# Mutations in a minibinder against an EthD family reductase

The target was an EthD family reductase from Rhodospirillales: MYVRCAYFIGDVAAENQDKFNRFFEEEAVPRIHTFPGIRGVRLLRAQWREDGAPNLYQFIELTFDSAEAIEAALASDERAANIAHMQNSGIMDLFDGKVVHVNYEVAASR

The starting design was a 68-residue minibinder: SLERKAEQFAEVARNSNVNSPKKIKFLLQMYGLDELPVEALRAFAERALAKGMPDEAYAAFQRYIEQQ

The site comprised a largely helical stretch of the target, from L74 to F95, and strand residues including K98, V99 and H101. The binder faced it with its first two helices and their connecting loop. All structures and effects on binding were computed with a model, not measured. Each mutant was made from and compared with the current lead, initially the starting design.

## V18E, F26Q and L27T

Together, V18E, F26Q and L27T gave a large predicted loss. In the binder's second helix, F26 had rested against target M86 and M92, while L27 and the loop residue V18 only grazed the target. The mutant could not be placed reliably. Losing the aromatic ring was a plausible cause, although no mutation was isolated.

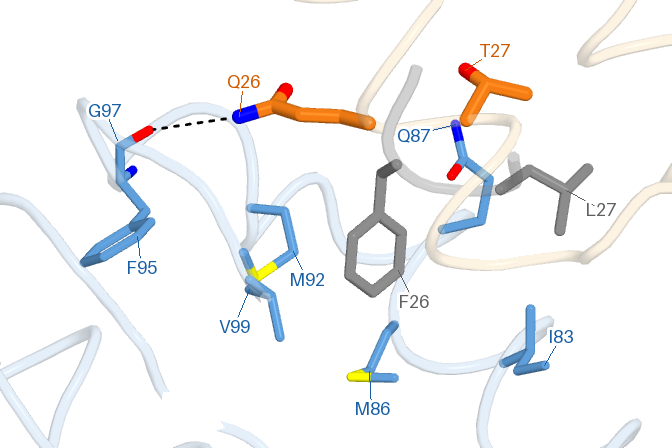
F26Q and L27T are shown near target I83, M86 and M92, with old side chains gray, new ones orange and target residues blue. Each close-up shows one of several predicted models, with close polar atoms joined by dashes; a bond that most other predictions lack is treated as absent in the text.

## K22L

K22L was predicted to be very harmful. From the second helix, the lysine had hydrogen-bonded to the backbone of target M92, D93 and F95. A leucine side chain cannot donate such bonds, which probably explained why no convincing complex emerged.

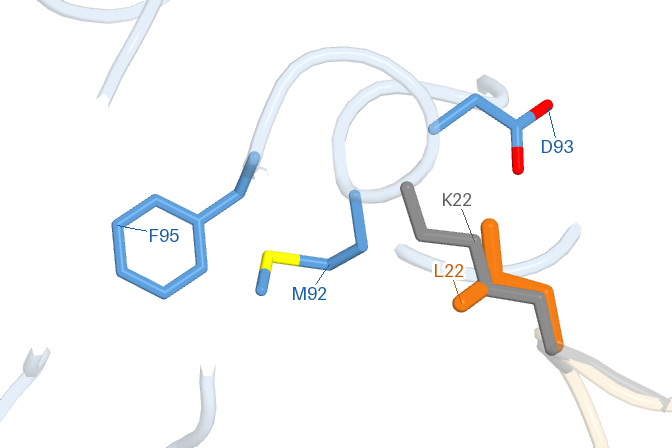
K22L is overlaid on the lead's pose beside target M92, D93 and F95.

## L27Y, Q29M and M30L

Predicted affinity was much lower with L27Y, Q29M and M30L. Binder Q29 had lain against target K98 and hydrogen-bonded to the backbone of V99, while binder M30 contacted target I83, V99 and H101. Without a dependable mutant structure, the lost amide, the branched leucine and the bulkier tyrosine all remained possible causes.

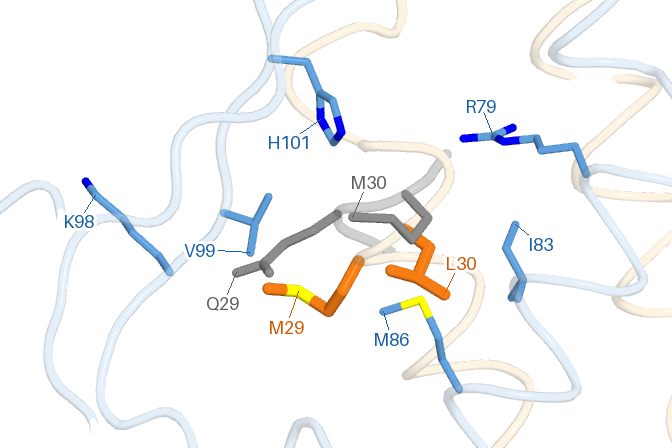
M30L and Q29M appear with target I83, K98, V99 and H101.

## N17H, K22N and K23Q

The mutant carrying N17H, K22N and K23Q was far less likely to bind, by the model, and had no settled position. Binder N17 and K23 had formed backbone hydrogen bonds with target N88 and Q87, respectively. Asparagine may have been too short to replace binder K22 against the target backbone, but the other mutations could also have contributed.

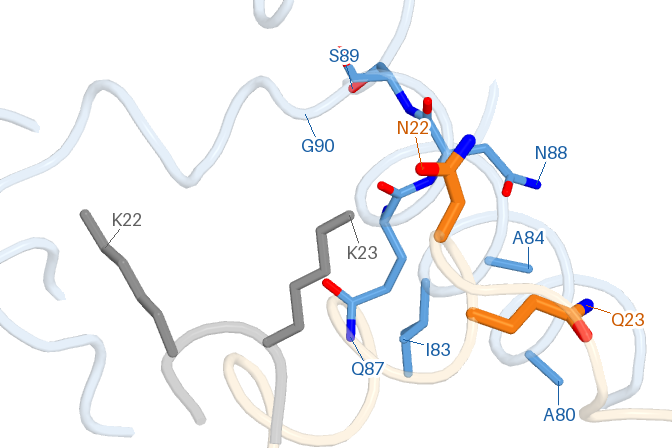
K22N and K23Q are superimposed on the lead's pose near target Q87, N88 and G90.

## V12D

V12D produced a large predicted loss. The valine, in the first helix, had nestled against target A80, I83 and A84. These nonpolar side chains offer no compensation for stripping water from a carboxylate, a likely reason that the model found no reliable arrangement.

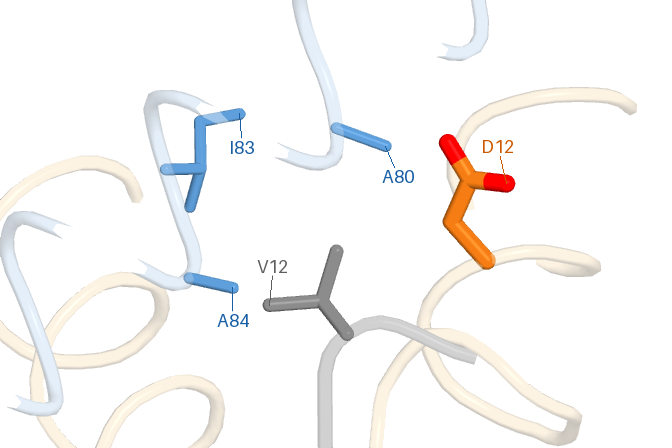
V12D is laid onto the lead's pose against target A80, I83 and A84.

## M30D

With M30D, the binder was predicted to bind much more weakly, and its placement became uncertain. The methionine had spanned target I83 in the helix and V99 and H101 in the strand, and formed a backbone hydrogen bond with target R79. Aspartate was presumably too short and too polar for this surface.

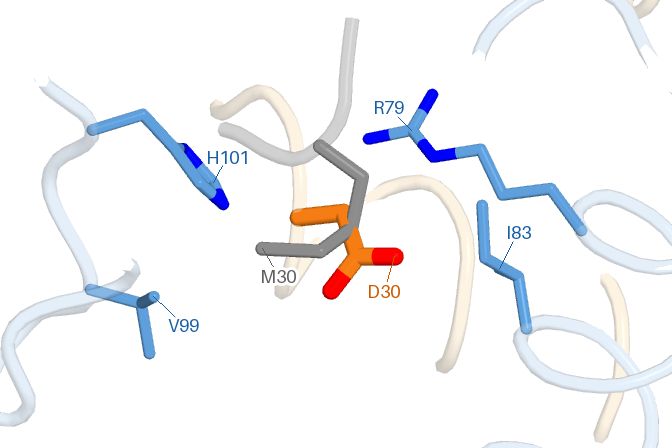
M30D is set on the lead's pose among target R79, I83, V99 and H101.

## N15K, Q29E and M30Q

Combining N15K, Q29E and M30Q was predicted to be strongly harmful. Binder N15 had formed a backbone hydrogen bond with target N88, while Q29 and M30 met the target strand. Glutamate lacks glutamine's side-chain donor, and M30Q made a packing residue polar. Either might have mattered, but there was no trustworthy complex to inspect.

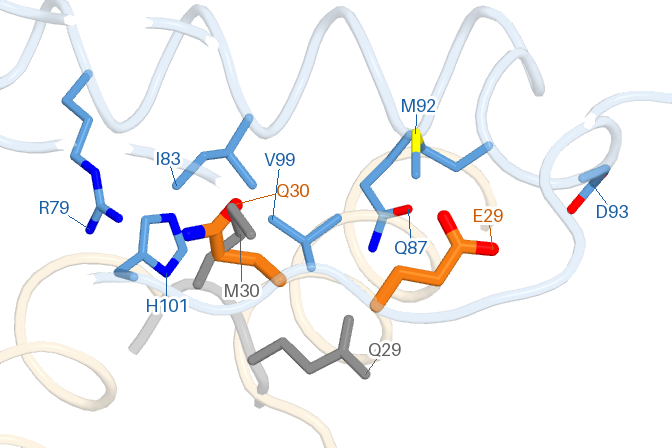
M30Q and Q29E are overlaid on the lead's pose near target I83, V99 and H101.

## Q8L, Q29E and M30Q

Q8L with Q29E and M30Q lowered predicted affinity sharply, leaving no credible docking. Binder Q8, in the first helix, had touched target A75 and hydrogen-bonded to its backbone, a bond that leucine's side chain cannot make. The recurrence of Q29E and M30Q cast suspicion on that pair without proving it responsible.

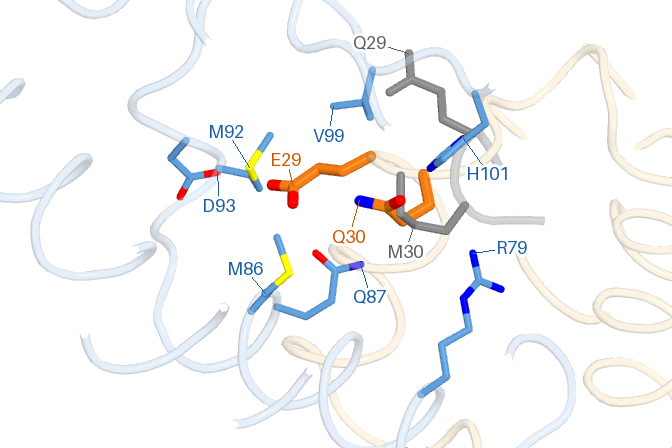
M30Q and Q29E are drawn on the lead's pose with target R79, M86 and V99.

## F26K

F26K alone was a large predicted loss. The phenylalanine had offered a broad nonpolar face to target M86 and M92, and methionines pack well against aromatic rings. The lysine mutant had no well-defined interface, suggesting that a flexible, charged chain was a poor substitute.

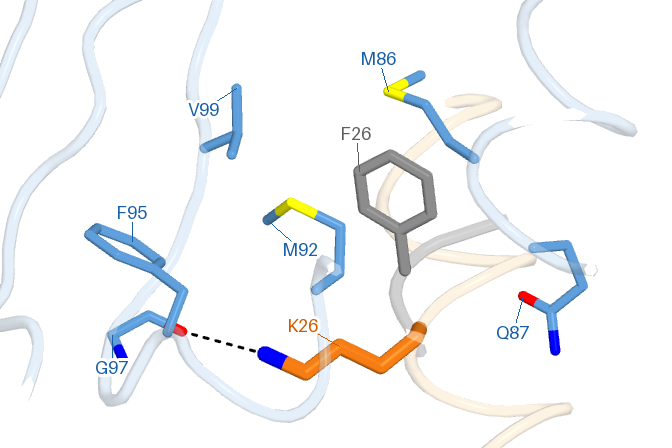
F26K is shown with target M86, M92 and F95.

## Q8L, V12S and N17V

By the model, Q8L, V12S and N17V made binding far less likely. The original residues had met target A75, the patch around I83, and N88, respectively; their replacements could not be located confidently. Serine, like aspartate, may have been too polar for position 12, although its effect was not separable.

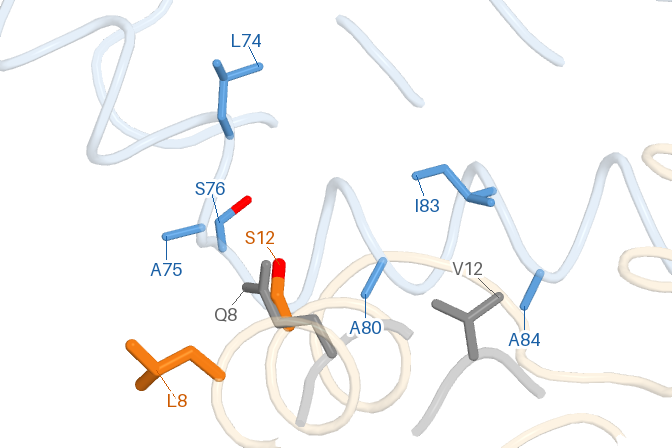
Q8L and V12S are superimposed on the lead's pose beside target A75, A80, I83 and A84.

## F26S

The F26S mutant was predicted to bind far more weakly and yielded no reliable complex. Serine could hardly cover target M86 and M92 as the ring had. Taken with glutamine and lysine, it suggested that position 26 needed hydrophobic bulk.

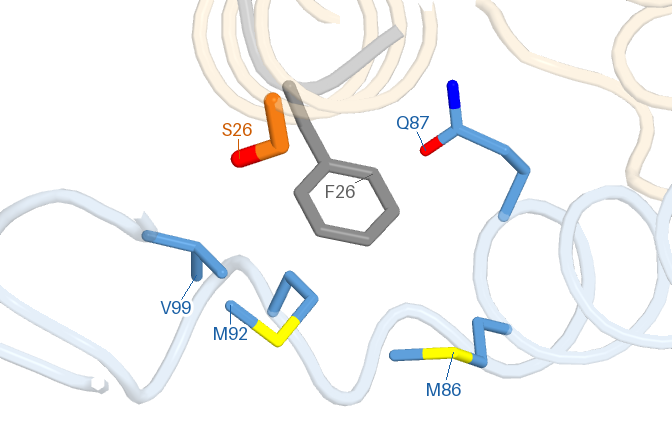
F26S is placed on the lead's pose near target M86 and M92.

## N15R

N15R was predicted to be helpful, and this mutant became the current lead. The arginine kept the backbone hydrogen bond with target N88, while adding packing against target A84 and a salt bridge to D77. Its length and positive charge appeared to suit that acidic neighbour. Elsewhere, binder E11 no longer sat near the like charge of target D77, and binder R4 lost its hydrogen bond to target A75.

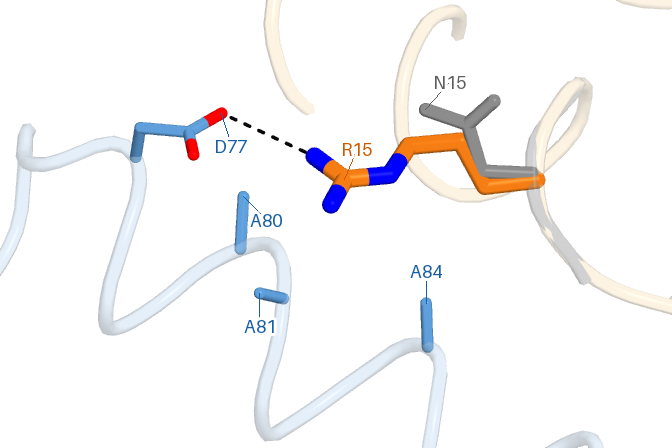
N15R appears alongside target D77, A81 and A84.

## S20N, K23R and I65L

Adding S20N, K23R and I65L gave a predicted gain, and all were carried forward with N15R. Binder R23 retained the lysine's backbone hydrogen bond with target Q87 but exchanged packing on that residue for a salt bridge to target D93. Binder positions 20, in the loop, and 65, in the fourth helix, had no consistent target contact before or after. K23R was therefore the likeliest contributor, although it was not tested alone.

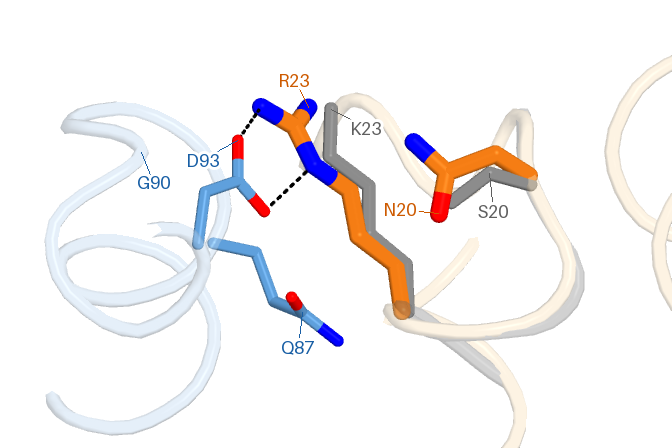
K23R and S20N are shown with target Q87, G90 and D93.

## Q8R

Predicted affinity fell steeply with Q8R. In the current lead, the glutamine only brushed target L74 and A75, yet the arginine mutant could not be docked convincingly. These marginal contacts did not explain the result.

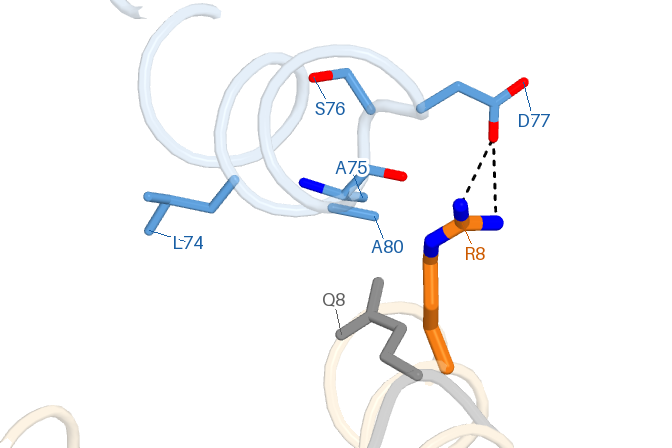
Q8R is drawn near target L74, A75 and D77.

## M30F

M30F was predicted to be harmless but offered no clear gain, so methionine was retained. Phenylalanine preserved the backbone hydrogen bond with target R79 and the packing against I83, and met target M86 and V99 instead of H101. Binder F26 shifted from target M86 and Q87 to F95, while binder K25 gained a hydrogen bond to the backbone of target G97. These exchanges apparently balanced out.

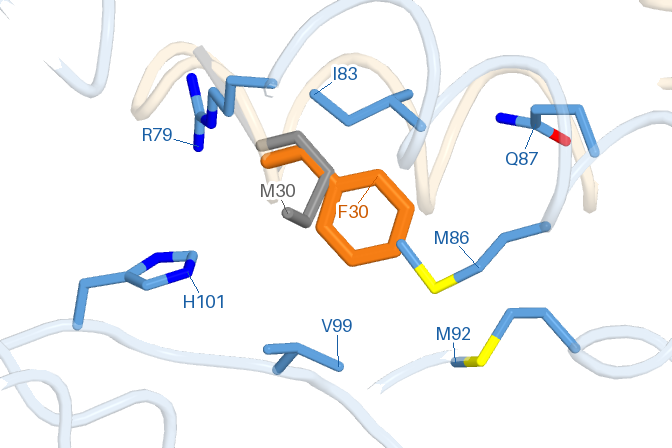
M30F is shown among target R79, I83, M86, V99 and H101.

## Q8R, E11K and Y31F

The combination of Q8R, E11K and Y31F was predicted to be highly harmful. Binder E11 had no persistent target contact in the current lead, whereas Y31 leaned on target I83. The mutant's interface was unresolved. Because Q8R alone had caused a large predicted loss, little could be inferred about its companions.

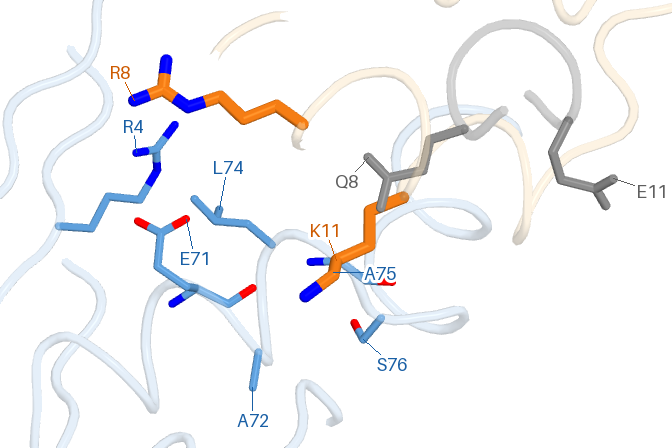
Q8R and E11K are overlaid on the lead's pose near target E71, L74 and A75.

## The final design

The best design carried N15R, S20N, K23R and I65L: SLERKAEQFAEVARRSNVNNPKRIKFLLQMYGLDELPVEALRAFAERALAKGMPDEAYAAFQRYLEQQ

It was predicted to bind much more tightly than the starting design, through a confidently modelled interface. Here binder R15 lay against target A81 and kept its bond with N88, but the salt bridge to D77 was no longer evident.

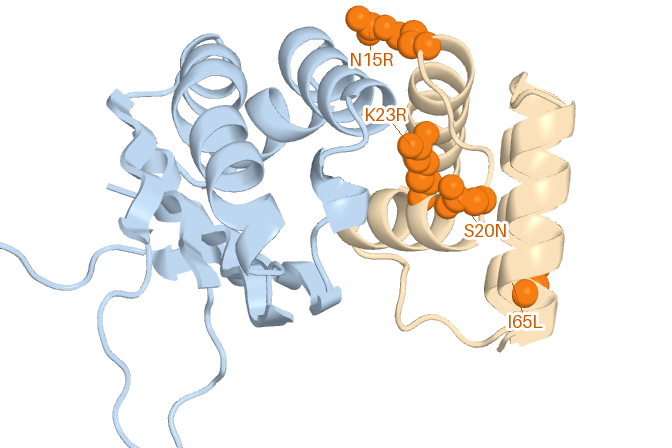
The final complex shows the target in pale blue and the binder in pale orange, with mutated side chains as orange spheres.

## What the predictions favored

The predictions favored a hydrophobic centre: a compact nonpolar residue at binder position 12 against target A80, I83 and A84, phenylalanine at 26 against target M86 and M92, and methionine or phenylalanine at 30 against target I83. Every mutant with a polar or charged replacement at these positions was a large predicted loss.

Around that centre, the model preferred long hydrogen-bond donors: binder K22 for the target backbone at D93 and F95, arginine at 15 along the target helix and, less certainly, binder R23 for target D93 and binder Q29 for the backbone of target V99. The predictions argued against leucine at 22, arginine at 8, and polar side chains in the hydrophobic centre.